Student: The residue that catches my eye is an acidic one: the glutamate just before the only tryptophan in this dihydrolipoamide acyltransferase from Actinomycetota. The binder is an antibody Fv, with each chain numbered sequentially.

Target: MGTSDPPIDVRIPHSGLVEEAVVLEWLVDDGQVVEAGVRLVVIELEKINLEIESPASGRIVILVPASDTEVVVGTTIAQIYA

Starting design: VH: DVQLQESGPSLVKPSQTLSLTCSVTGDSVSLSAWSWIRKFPGNRLEYMGYVLSSGRTGYNPSLKSRISITRDTSKNQYYLDLNSVTTEDTATYYCANYLGEYWGQGTLVTVSA VL: DIVLTQSPATLSVTPGNSVSLSCRASQSVSTRLHWYQQKSHESPRLLIKAAKTAHSGIPSRFSGSGSGTDFTLSINSVETEDFGMYFCQQSYGKNRTFGGGTKLEIK

Predicted structure:
Amino acid sequence: MGTSDPPIDVRIPHSGLVEEAVVLEWLVDDGQVVEAGVRLVVIELEKINLEIESPASGRIVILVPASDTEVVVGTTIAQIYA
Amino acid sequence: DVQLQESGPSLVKPSQTLSLTCSVTGDSVSLSAWSWIRKFPGNRLEYMGYVLSSGRTGYNPSLKSRISITRDTSKNQYYLDLNSVTTEDTATYYCANYLGEYWGQGTLVTVSA
Amino acid sequence: DIVLTQSPATLSVTPGNSVSLSCRASQSVSTRLHWYQQKSHESPRLLIKAAKTAHSGIPSRFSGSGSGTDFTLSINSVETEDFGMYFCQQSYGKNRTFGGGTKLEIK
């Protein structure tokens, strides 16, 4: 199988003892080419909203759409392909 | 600290194109998403449209044939063009980031013969 | 488009009293409903995002509640600086829309 570098995961960050978050709104389109530092998504964690920035440059694949559903902290919600 | 500032003419004649600039400091236009909003006399707000970090735009359907939102990332600016204006386009125009956390001061544009 | 109906259109209040402002959506917007304040000669100011989350720096007397179609902005112990217009705005649909506003004025 291919041996290129694996994609870079975009994960819901851990914050203290909080176990779940909500993906509120994506600020980019699925399949968009993003630069490192681009604001990707707003999540609700501990009753506050946080923006997650892209950790790398590449094409984003969104795995978890925005919804009312709680998602376990640490979940990969998107991947960046170089 | 993010700041936005609208600039452009305060008076535009009917049938002309209204062109406004938003200058952004404290953030990079290329790294985020940006919006134009207007307030009519009588305190009614209208969301006009946005541009995403990719350059893709979304426009209010009532304006779709007349509106264009563009960027110049080298100047850290984004723009509103509204074609074929009428007196009903008289409003205060605001630039803001997509999430509405930062707004310009607003600029009144009067459309009048 | 999703229509947001705000009520009342005008609310007169004596400073120190508490008020509630209503925003009703023509279809569910989930929790993607935001509240803005706009005082005379100022730009809009984000108060509450995603129905209930106060924006950074917003006084604790402001709170939001609701989901789906019915939303409320509450102001506990109104201060003189709070008078002005209040707008709800939804970001659930592709076309973001504002409510018609509630004017909060001194009684």

Tutor: That is target E25, which hydrogen-bonds to heavy-chain Y98 and forms a salt bridge with light-chain R96. Around it, the target mixes acidic residues with hydrophobic ones such as L24, L27 and V42. All structures here are modeled, so every binding effect is a prediction, not a measurement.

Student: In CDR-H1, heavy-chain S30 grazes target V38, while L31 packs against it and shares a backbone hydrogen bond with R39. Is heavy-chain S30R with L31W a predicted downgrade?

Tutor: Yes, a large one, with no reliable pose. The added bulk may crowd that loop, but neither mutation can be blamed alone.

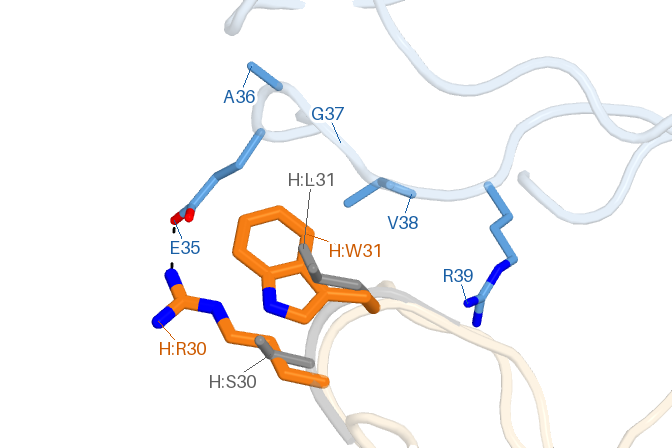
Heavy-chain S30R and L31W near target V38 and R39, with old side chains gray, new ones orange and target residues blue. These views use one predicted model apiece and draw its polar contacts as dashes; the discussion ignores those that don't recur across predictions.

Student: Light-chain R32, in CDR-L1, hydrogen-bonds to the backbone of target V23, L24 and S67, packs on L24 and pairs with D68. Does R32V enhance predicted affinity over the incumbent, our best design so far?

Tutor: No, it is greatly diminished, and the placement becomes uncertain. Valine presumably lacks the reach, charge and hydrogen-bond donors this spot calls for.

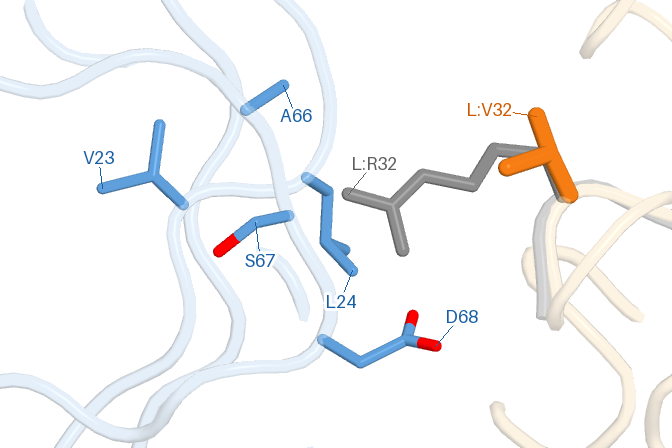
Light-chain R32V, overlaid on the incumbent's pose, near target V23, L24, S67 and D68.

Student: Heavy-chain Y98, in CDR-H3, lies against target L27 as well as E25. If we make Y98F, do we lose predicted affinity?

Tutor: No, we gain it, and this becomes the incumbent. F98 keeps L27 but loses the E25 hydrogen bond. Heavy-chain L99 now packs on E25, light-chain T31 on D68 and R32 on A66, while light-chain S30 and R32 lose their polar links to D68. That repacking may compensate.

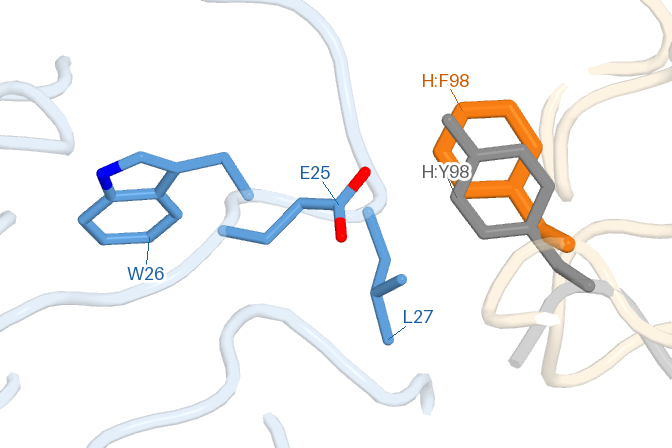
Heavy-chain Y98F beside target E25, W26 and L27.

Student: Heavy-chain E101, also in CDR-H3, sits near the like charge of target E51. Should E101K count as a predicted downgrade?

Tutor: Yes, a severe one, without a dependable pose. Reversing the charge sounds attractive, and the contacts don't explain the loss.

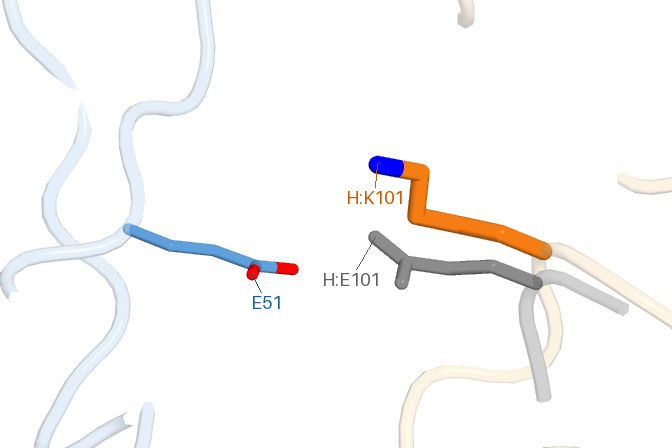
Heavy-chain E101K near target E51.

Student: Heavy-chain L99 packs on target E25, L27 and V42, and light-chain R32 rests on A66. Does heavy-chain L99F with light-chain R32G enhance modeled affinity?

Tutor: No, it drops sharply, and no convincing complex emerges. Losing the arginine could suffice, judging by R32V, so this says little about phenylalanine.

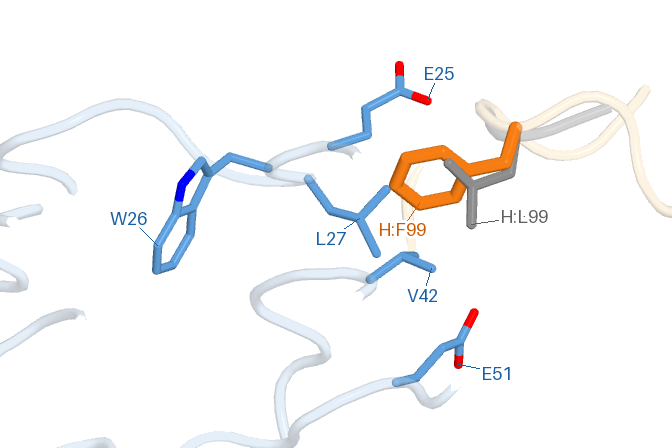
Heavy-chain L99F, overlaid on the incumbent's pose, near target E25, L27 and V42.

Student: If we make only heavy-chain L99P, at that same patch, do we lose predicted affinity?

Tutor: Yes, it falls steeply, leaving the pose in doubt. Proline probably constrains CDR-H3 and cannot cover the patch as leucine does.

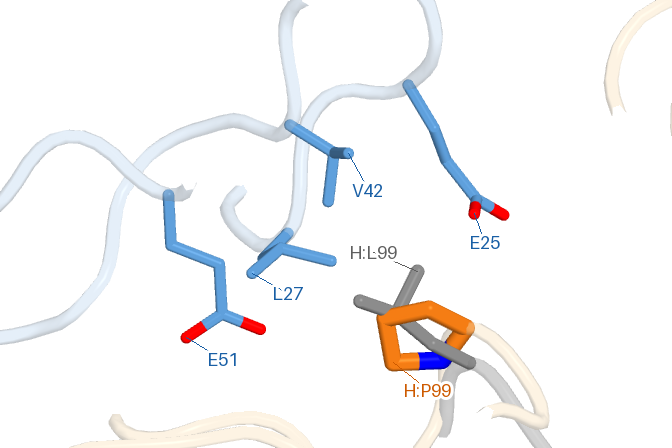
Heavy-chain L99P near target E25, L27 and V42.

Student: Heavy-chain S53, in CDR-H2, hydrogen-bonds to target Q32 and packs on V38. Is S53T a computed downgrade?

Tutor: Yes, a large one, with no trustworthy placement. Threonine keeps the hydroxyl, so its extra methyl may be too much for a tight spot.

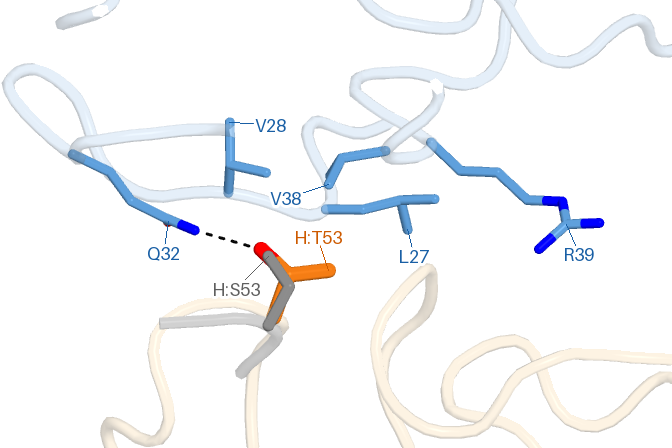
Heavy-chain S53T beside target Q32 and V38.

Student: Heavy-chain L99 still covers target E25, L27 and V42, while light-chain N95, in CDR-L3, has no steady target contact. Does heavy-chain L99I with light-chain N95L enhance predicted affinity?

Tutor: Yes, and both carry forward. I99 packs on E25 and V42, and L95 stays clear of the target. Isoleucine may preserve the aliphatic fit, but we cannot apportion the credit.

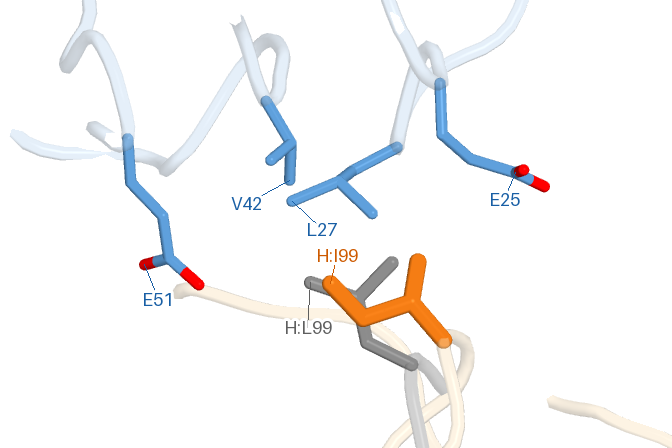
Heavy-chain L99I near target E25, L27 and V42.

Student: Heavy-chain L52, in CDR-H2, only brushes target L27, D29 and Q32. If we make L52Y, do we lose modeled affinity?

Tutor: Yes, a great deal. Yet Y52 packs on L27, V28 and D29, and light-chain R32 gains a hydrogen bond to the L24 backbone. These contacts don't account for the drop; touching more need not mean fitting better.

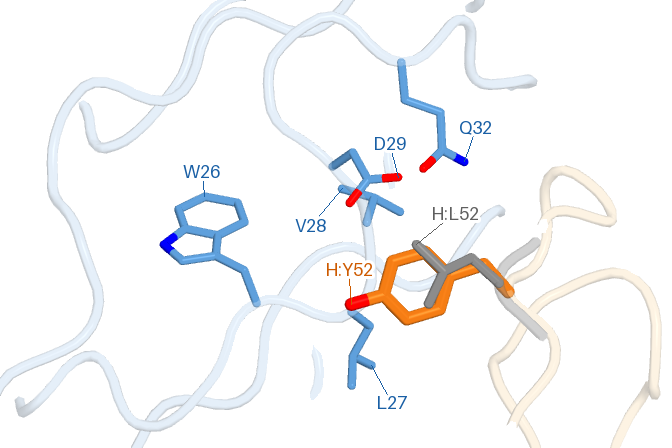
Heavy-chain L52Y beside target L27, V28 and D29.

Student: Heavy-chain S32, in CDR-H1, lightly touches target R39. Is S32E a predicted downgrade?

Tutor: Yes, a major one, and the pose is unresolved. Glutamate might have paired with R39, but perhaps it is too long, or repelled by target E51.

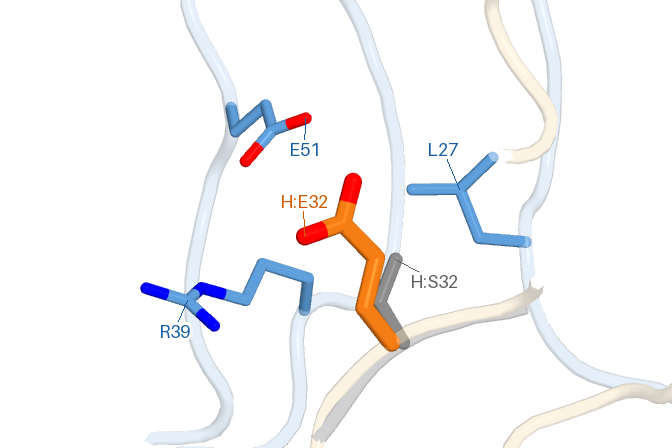
Heavy-chain S32E near target L27, R39 and E51.

Student: Heavy-chain F98 now just skims target E25, W26 and L27. Does reverting it with F98Y enhance predicted affinity?

Tutor: Yes, greatly, giving a new incumbent. Y98 hydrogen-bonds to E25 and packs on E25 and L27. Heavy-chain I99 trades E25 for E51. Light-chain S30 hydrogen-bonds to D68 and R32 to the V23 backbone, while T31 and T53 lose packing on D68 and E44. Since removing this hydroxyl helped earlier, its value seems to depend on context, possibly the neighboring I99.

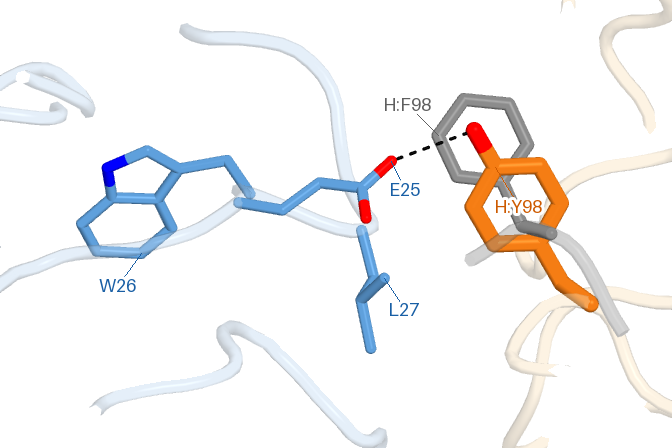
Heavy-chain F98Y beside target E25, W26 and L27.

Student: Heavy-chain L31 packs on target E35, G37 and V38 and keeps its backbone bond to R39. Light-chain S91, in CDR-L3, grazes E25. With heavy-chain L31H and light-chain S91K, do we lose predicted affinity?

Tutor: Yes, it plunges, with no credible pose. Histidine may suit leucine's niche poorly, or lysine may crowd E25; the pair leaves that open.

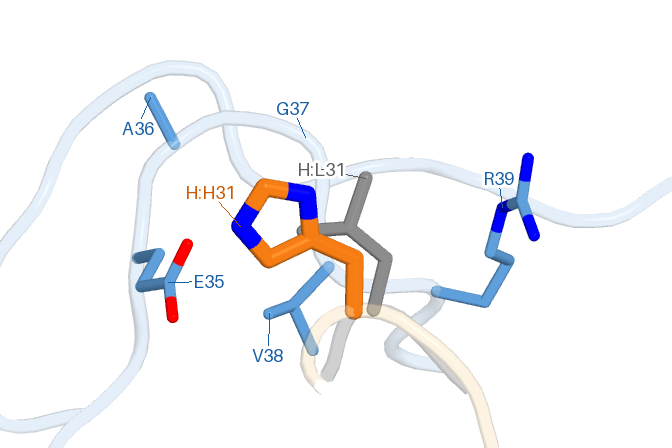
Heavy-chain L31H, overlaid on the incumbent's pose, near target E35, G37, V38 and R39.

Student: Heavy-chain E101 remains close to target E51. In this incumbent, is E101K a predicted downgrade?

Tutor: Yes, again a large one. K101 makes no lasting target contact, and heavy-chain Y98 loses its packing on E25. The glutamate may help shape CDR-H3, which would fit both results.

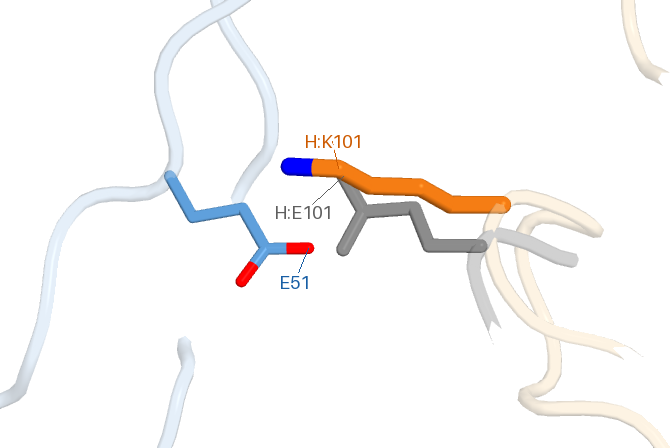
Heavy-chain E101K and target E51.

Student: Light-chain A50, in CDR-L2, packs on target L24, while G93, in CDR-L3, has no steady target contact. Does light-chain A50Y with G93S enhance computed affinity?

Tutor: Yes, and both join the incumbent. Y50 spans L24, E25, V42 and N49 and hydrogen-bonds to E25; S93 still makes no steady contact. Light-chain S91 gains a hydrogen bond to E25, and K94 to the W26 backbone, while S30 loses its bond to D68. Heavy-chain I99 shifts from E51 to L27, and Y98 stops packing on E25. A ring with a polar tip plausibly suits this mixed surface, though Y50's effect is not isolated.

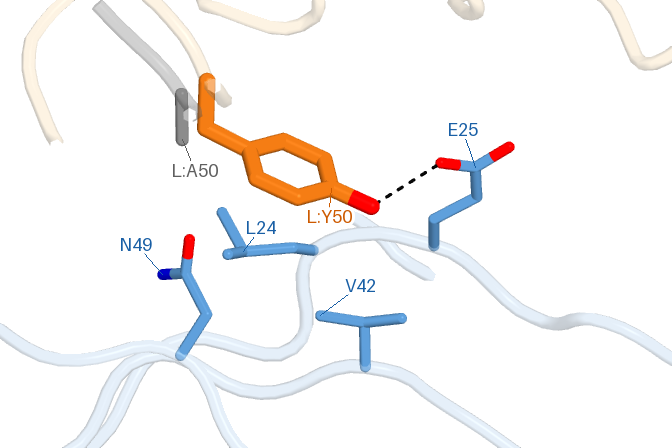
Light-chain A50Y among target L24, E25, V42 and N49.

Student: Light-chain S30, in CDR-L1, now only brushes target D68. If we make S30F, do we lose predicted affinity?

Tutor: No, it is roughly kept, and the incumbent stays. F30 packs on D68, and heavy-chain S30 gains a hydrogen bond to E35. A nonpolar ring probably gains little against a carboxylate.

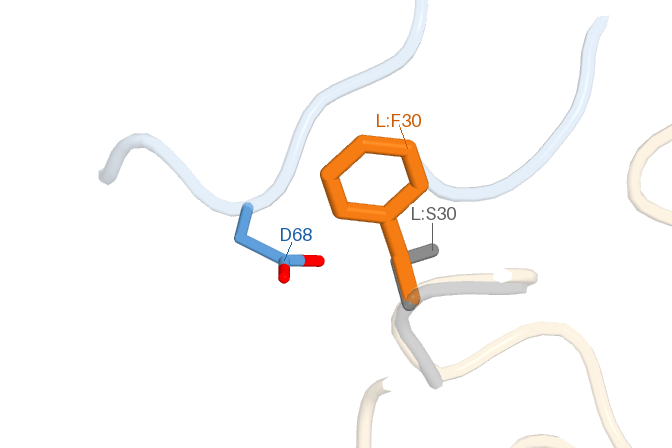
Light-chain S30F beside target D68.

Student: Which design comes out best, then?

Tutor: The one with heavy-chain L99I and light-chain A50Y, G93S and N95L. It is predicted to bind far better than the start, with a confidently modeled interface.

Final design: VH: DVQLQESGPSLVKPSQTLSLTCSVTGDSVSLSAWSWIRKFPGNRLEYMGYVLSSGRTGYNPSLKSRISITRDTSKNQYYLDLNSVTTEDTATYYCANYIGEYWGQGTLVTVSA VL: DIVLTQSPATLSVTPGNSVSLSCRASQSVSTRLHWYQQKSHESPRLLIKYAKTAHSGIPSRFSGSGSGTDFTLSINSVETEDFGMYFCQQSYSKLRTFGGGTKLEIK

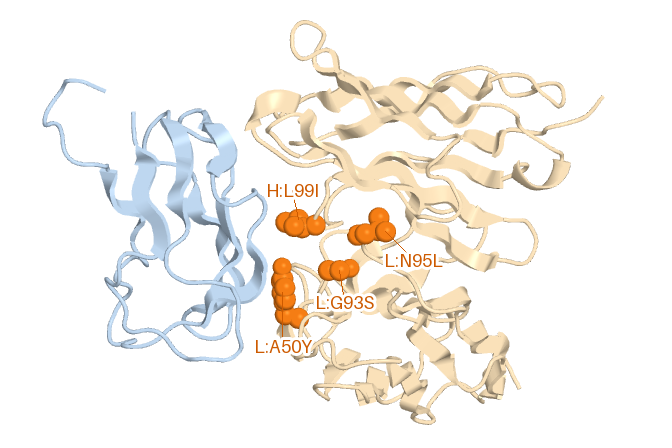
The final complex, with the target pale blue, the binder pale orange and side chains that differ from the start as orange spheres.

Student: What does this target want from a binder?

Tutor: The predictions favor surrounding target E25 with hydroxyls, from heavy-chain Y98 and light-chain Y50 and S91, plus the positive charge of light-chain R96. They favor arginine at light-chain 32, reaching the target backbone and D68, and leucine or isoleucine at heavy-chain 99, near L27 and V42. Heavy-chain L31 rests on V38, and a small serine at heavy-chain 53 meets Q32. Salt bridges, never varied here, link heavy-chain D27 and R56 and light-chain K52 to target R39, D29 and E44, respectively.

The predictions disfavor shortening light-chain R32, proline at heavy-chain 99, and the larger side chains tried in CDR-H1 and CDR-H2. They also disfavor lysine at heavy-chain 101, however inviting this acidic surface makes it look.